Edits to a nanobody designed against dephospho-CoA kinase from Thermoactinomycetaceae

Target sequence: MIIGLTGGIATGKSTVSKMFQERGAKIIDADQIARLVVEPETEGLQQVVAAFGEGVLDSQGRLNRKALADIIFHNPNARQRLNTILHPLIRTEMKRQTAEFQRENVEAVIIWDVPLLFESGLTQLVEKVIVVYIPESLQIMRLMERDQLSEREAKARLGAQLSIEEKKKMADFVIDNSQPVLHTERQVDQLWNYLALKNG

Starting nanobody, numbered sequentially along the chain: EVQLVESGGGLVQAGESLRLSCAASGSISGVSKMGWYRQPPGKQREGVAAIYSWGNTAYAESVKGRFAISKANAKNTVYLQMNSLRPEDTAVYYCKVVANGIDYWGQGTQVTVSS

Predicted complex (target, then binder):
């Protein structure tokens, strides 16, 4: 089965993803794939260079992620152009890795670990969606500490995505990560038993 | 309310073929997966085959090369071609459709393979 795993900024999605992996889930990491598809000698890197120029390359011919980030930071059209290049490549690789796991076991629980699952329009490709949730106030606090942001800057970062409350409403399952890790782990255990037993 | 209806089950001899079909009684939109599960006598339900919205298929090891899943998207219909049937394939076969996070299950159809 294919399960989408998502959350919001600073919700602790990576902690929950690891808990599922430890229980036997097969993790497909969309961020790792996004890096993979633009490695040297890939079609993805050639398309990015064609769209944004050779200034996005470092001295070793690798993608200079900072240079690309600077181009797209305040430019919605450039960001959309980049996404139009990358999203098909990422989806193709995710489907390829999914097929490898399914070839080994038709009953594998495969998790698509996607930070922007709803915003990317990937929900129609998965069977169920898990949202890792914390209250927005806790997101703001954690983001301010992690990235050394003002409250205003943290709120602006959150506002660029669907709210965690909207994501929670659209989820098939919610893992609450606002309490101590043992509470999170109990929810993961319960959900894993449900998914692994094929009752659903 | 949508219901799934299986057909094509029955009694056959080992080495023969059956084709199962499963059709929705109404309209289902947003289908992500269709599949077949089976429950052998005295055992838990197990996955047999799946087909995803983009065409990828997956099979249980015990049925690879003998069974083929397919779909007719316009009808929300899923098929299971079962070739070279064995007594171990005896089970109640269930179809499943997953759409917008909702699981739809059929009532099941009996397949019995005699030696």

All structures and binding effects described here are computed predictions, not measurements.

1. Tyr52→Phe, in CDR2, makes the nanobody a far poorer predicted binder than its parent, the starting design. The tyrosine rests against target Ile2 and Glu127 and hydrogen-bonds to Gln102 and Glu127. With phenylalanine, no reliable binding arrangement emerges. Since only the hydroxyl is removed, a ring alone appears insufficient at this partly polar site.

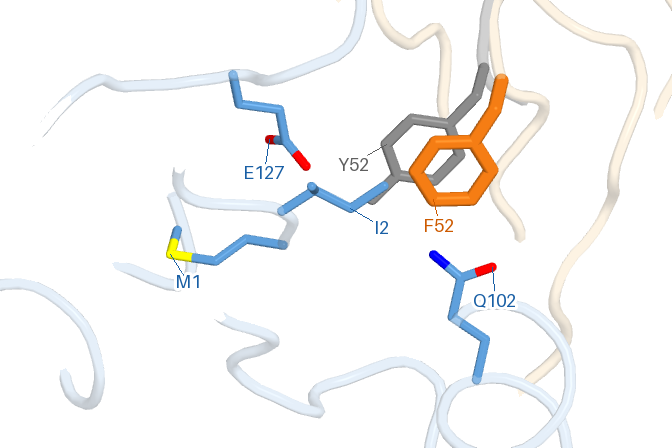
Tyr52→Phe near target Ile2, Gln102 and Glu127, with the old side chain gray, the new one orange and target residues blue. In every panel, a dashed line is a polar contact in that particular model; the text goes by what most predictions agree on, which may be fewer bonds.

2. Gly101→Lys, in CDR3, leaves predicted binding about the same. The lysine retains glycine's backbone hydrogen bond to target Lys128 and adds packing against Glu127, Lys128 and Asp172, while binder Tyr52 stops packing against Glu127. There is evidently room for a long, positive side chain, but no net benefit, and the parent stays.

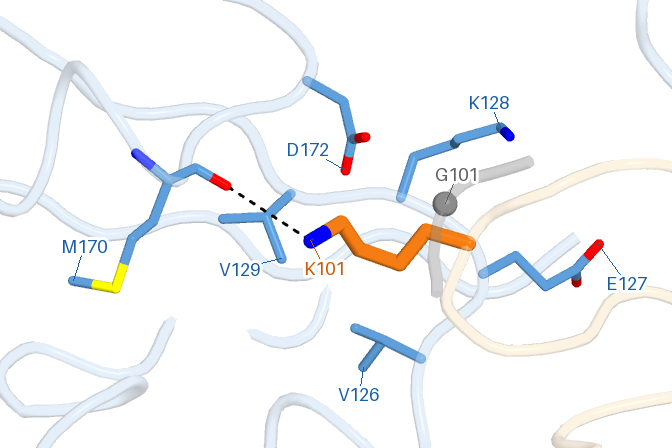
Gly101→Lys with target Glu127, Lys128 and Asp172.

3. With Gly101→Asp, the nanobody is much less likely to bind, by the model. Glycine's backbone bonds to target Lys128 in the parent, but the variant cannot be placed with confidence. Because lysine is tolerated here, the mere presence of a side chain is an unlikely cause. Repulsion from target Glu127 and Asp172 is more plausible.

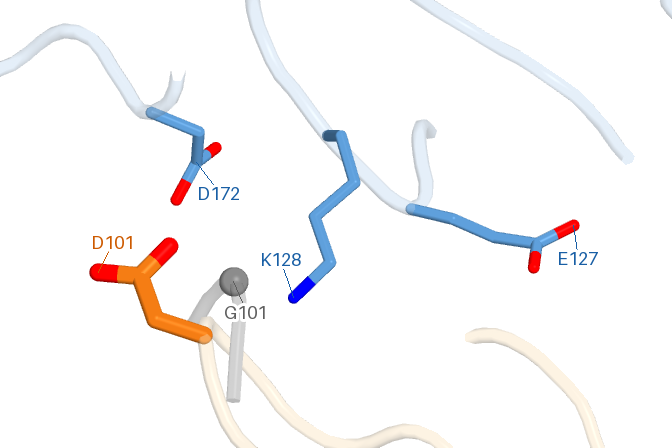
Gly101→Asp with target Glu127, Lys128 and Asp172.

4. Asn56→Leu, in CDR2, ranks about level with the parent. Asparagine only grazes Lys95 and Ala99 on a target helix, whereas leucine sits against Ala99 and Gln102. Binder Trp54 gains packing with target Thr98 and a hydrogen bond to the Leu125 backbone, but binder Lys64 loses its bond to the backbone of target Arg103. These changes may cancel out, and the edit is not kept.

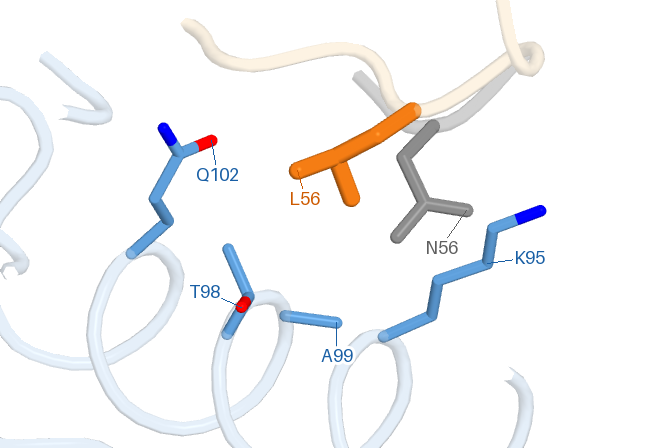
Asn56→Leu beside target Lys95, Thr98, Ala99 and Gln102.

5. Predicted binding is weaker after Tyr59→Trp, in CDR2. Either ring makes only marginal contact with Val106, in a target loop, so the extra bulk adds no useful packing. The contacts do not explain the decline.

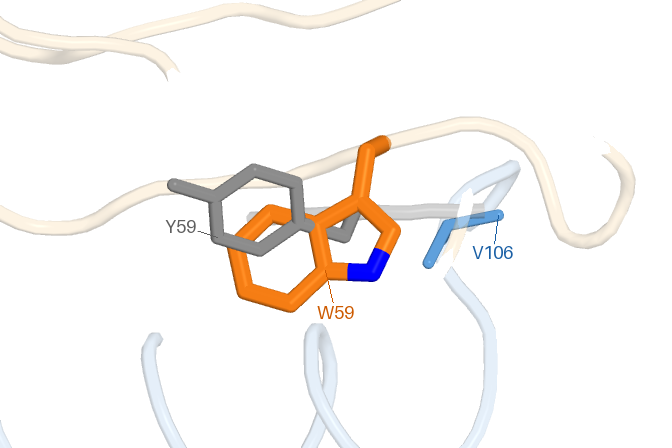
Tyr59→Trp near target Val106.

6. Val98→Arg, in CDR3, ranks far below the parent. Valine lies against target Glu127, and although arginine could in principle pair with that carboxylate, the variant yields no dependable complex. The long side chain may crowd a space suited to a compact one, and binder Lys33 already supplies Glu127 with a salt bridge.

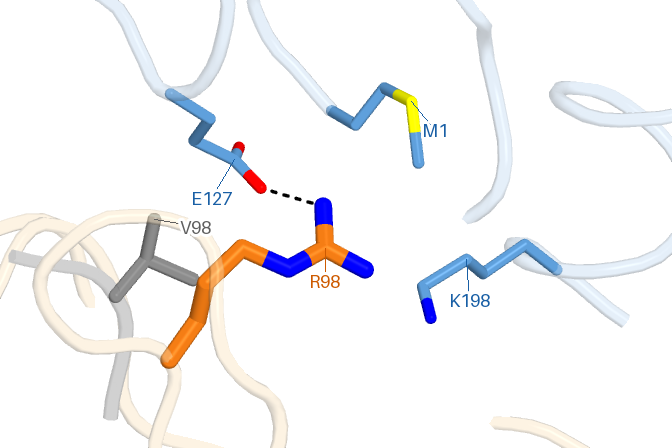
Val98→Arg with target Met1, Glu127 and Lys198.

7. Asn100→His, in CDR3, makes little difference to predicted binding. Asparagine's hydrogen bond to target Gln124 disappears, and histidine merely brushes Asp172. That bond therefore seems dispensable, but with nothing gained the parent is retained.

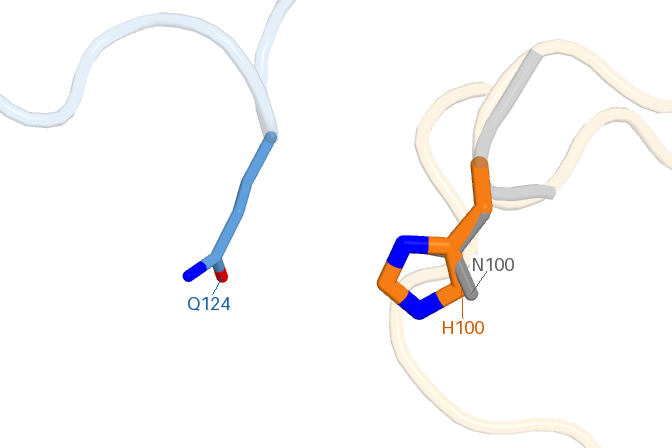
Asn100→His near target Gln124.

8. Tyr52→Lys gives a far poorer predicted binder. The tyrosine's contacts with target Ile2, Gln102 and Glu127 give way to a complex too uncertain to interpret. Lysine can donate hydrogen bonds and complements glutamate in charge, but its flexible chain probably cannot stand in for a flat ring against Ile2.

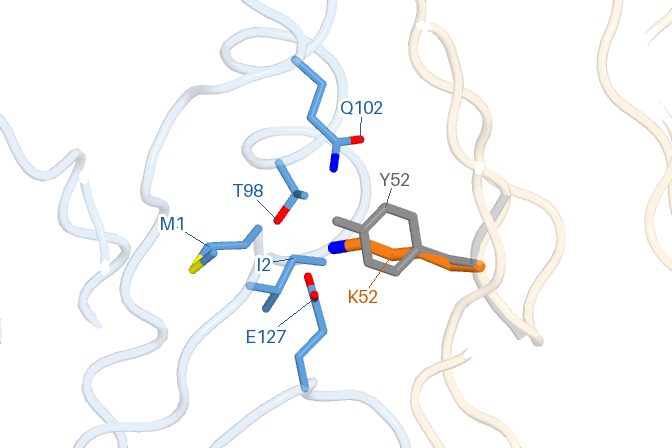
Tyr52→Lys laid onto the parent's pose, with target Ile2, Gln102 and Glu127.

9. The CDR3 edit Ala99→Pro ranks lower than the parent. Neither residue touches the target consistently, yet binder Tyr52 loses its packing and hydrogen bond with target Glu127. Proline restricts the backbone and removes an amide hydrogen, so it may act indirectly by reshaping the loop.

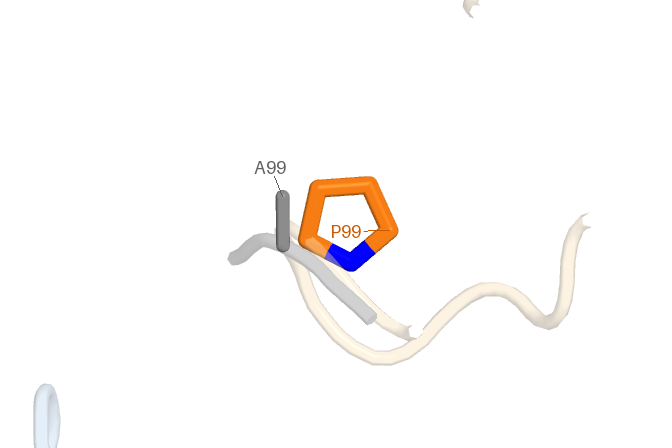
Ala99→Pro, with no target residue close enough to be drawn.

10. Asn56→Gln makes the nanobody more likely to bind, by the model. Where asparagine only skims the target helix, glutamine hydrogen-bonds to the Lys95 backbone and packs against Ala99, although binder Tyr52 no longer packs against target Glu127. The extra methylene probably brings the amide within bonding reach, offering a polar contact that the leucine side chain cannot make. This variant becomes the parent.

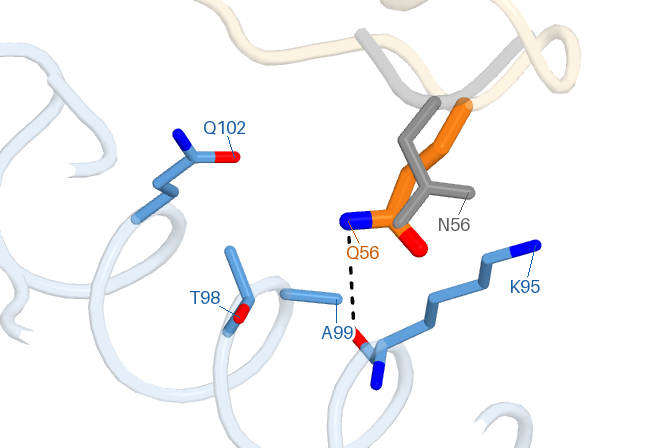
Asn56→Gln beside target Lys95, Thr98, Ala99 and Gln102.

11. Ser32→Ala, in CDR1, ranks higher than the Gln56 parent. Serine's hydrogen bond to the backbone of target Val126 is lost, and alanine only lightly touches the stretch from Gln124 to Glu127. Elsewhere, the backbone of binder framework residue Gly47 gains a hydrogen bond to target Glu107. The smaller side chain may let the nanobody settle differently, although the local contacts do not account for the gain. Ala32 is carried forward with Gln56.

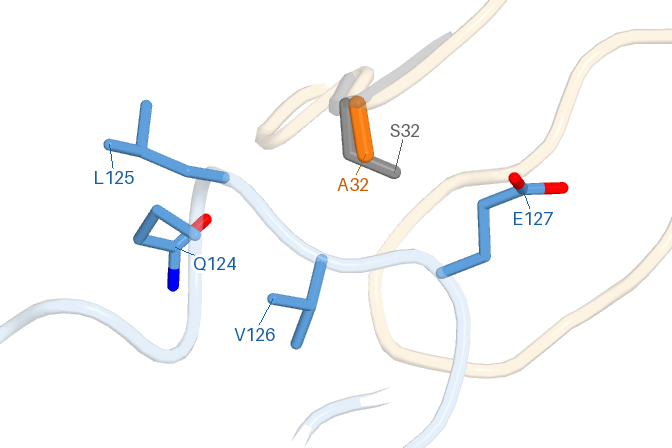
Ser32→Ala with target Gln124, Leu125, Val126 and Glu127.

12. Predicted binding is far weaker with Trp54→Glu, in CDR2. The tryptophan nestles among target Ile2, Lys95, Trp112 and Leu125, and without it the model finds no convincing placement. Glutamate removes a broad ring and brings charge into largely nonpolar surroundings, which the nearby Lys95 apparently cannot offset.

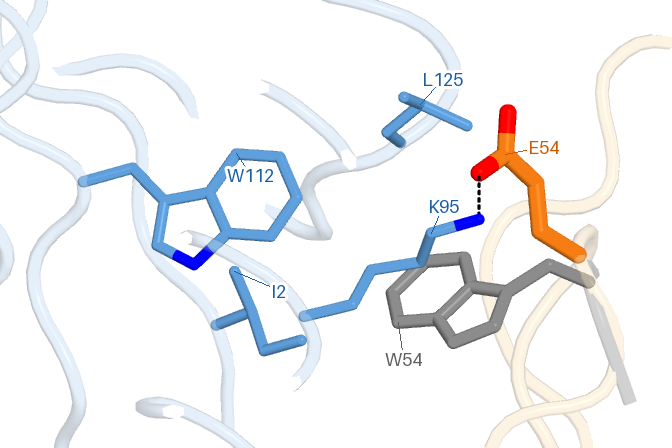
Trp54→Glu among target Ile2, Lys95, Trp112 and Leu125.

13. Tyr52→His produces a better predicted binder. In the current parent, tyrosine packs against target Ile2 and Gln102 and hydrogen-bonds to Gln102, with no steady Glu127 contact remaining. Histidine preserves the Ile2 packing and the Gln102 bond. Like tyrosine, it combines a ring with hydrogen-bonding ability, whereas phenylalanine and lysine, tried on the starting design, each offer only one of these. Its smaller ring may fit more comfortably, though no added contact explains the improvement. His52 joins Ala32 and Gln56 in the parent.

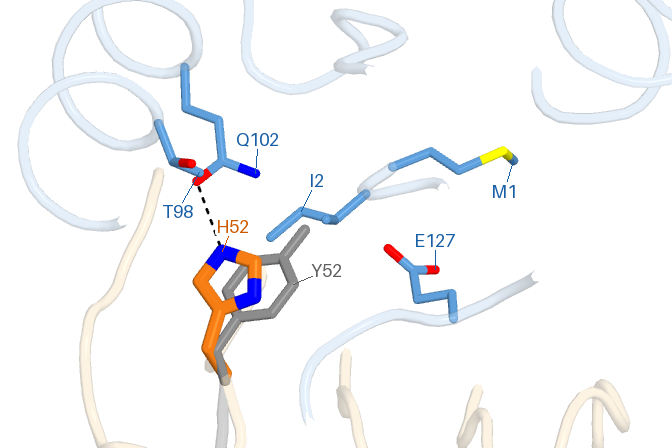
Tyr52→His with target Ile2, Thr98, Gln102 and Glu127.

14. Trp54→Ala leaves the nanobody far less likely to bind, by the model. A methyl group replaces the indole that spans target Ile2, Lys95, Trp112 and Leu125, and no trustworthy complex results. Since uncharged alanine fares badly just as glutamate does, loss of the large nonpolar surface is the likely shared cause.

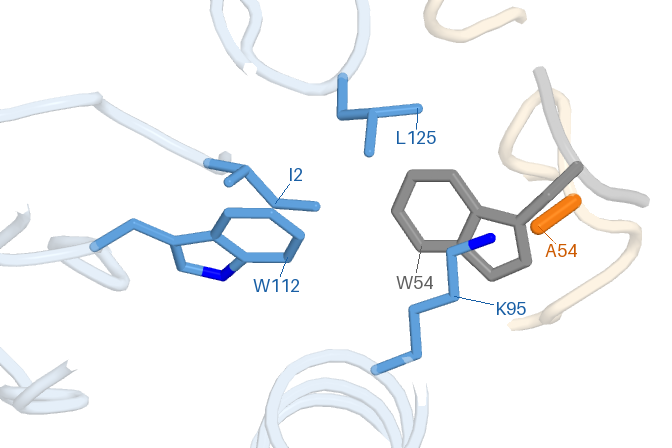
Trp54→Ala among target Ile2, Lys95, Trp112 and Leu125.

15. Gln56→Glu ranks lower than the parent. Glutamine bonds to the backbone of target Lys95 and rests on Ala99, while glutamate makes only glancing contact with them. The side chains are similar in size, but a carboxylate cannot donate a hydrogen bond to a backbone carbonyl, which probably explains the decline. Gln56 stays.

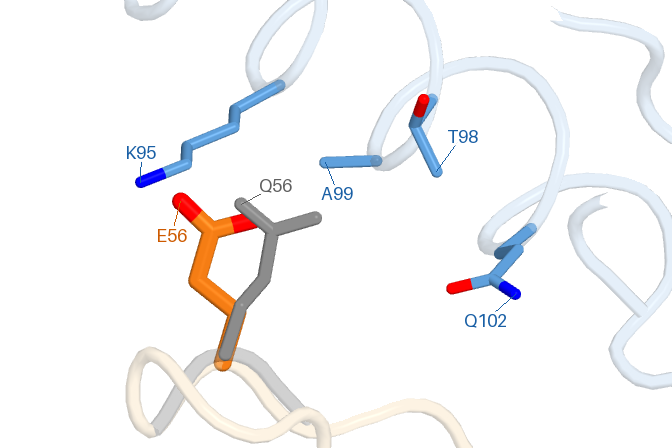
Gln56→Glu beside target Lys95, Thr98, Ala99 and Gln102.

The best design is that of trial 13, carrying Ser32→Ala, Tyr52→His and Asn56→Gln. It is a far better predicted binder than the starting nanobody, and its interface is modelled with confidence.

Final sequence: EVQLVESGGGLVQAGESLRLSCAASGSISGVAKMGWYRQPPGKQREGVAAIHSWGQTAYAESVKGRFAISKANAKNTVYLQMNSLRPEDTAVYYCKVVANGIDYWGQGTQVTVSS

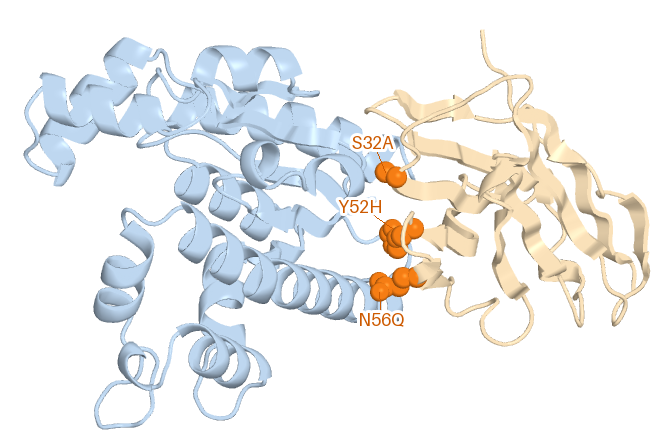
The whole final complex, with the target pale blue, the binder pale orange and the side chains that differ from the start shown as orange spheres.

Against this target, the predictions favor an interface anchored by CDR2. Binder position 54 calls for a large aromatic side chain, here tryptophan, against target Ile2, Lys95, Trp112 and Leu125. Position 52 suits a ring that can also hydrogen-bond, with histidine the best of those tried, lying on target Ile2 and bonding to Gln102. Position 56 favors a neutral amide long enough to reach the target's Lys95 backbone and cover Ala99.

Around target Glu127, the favored design has a small nonpolar residue at binder position 32, a compact valine at 98 and a salt bridge from Lys33. Target Lys128 pairs with binder Asp103 and bonds to the backbone at position 101, where glycine and lysine serve about equally. Binder Ala58 packs against target Gln102, and framework residues Gly47 and Lys64 bond to target Glu107 and the Arg103 backbone, respectively. Binder Lys33, Gly47, Ala58, Lys64 and Asp103 are never edited, so their importance is inferred only from contacts.

The predictions most strongly disfavor alanine or glutamate at binder position 54, phenylalanine or lysine at 52, arginine at 98 and aspartate at 101. Glutamate at 56, tryptophan at 59 and proline at 99 carry smaller but clear predicted penalties and are also best avoided.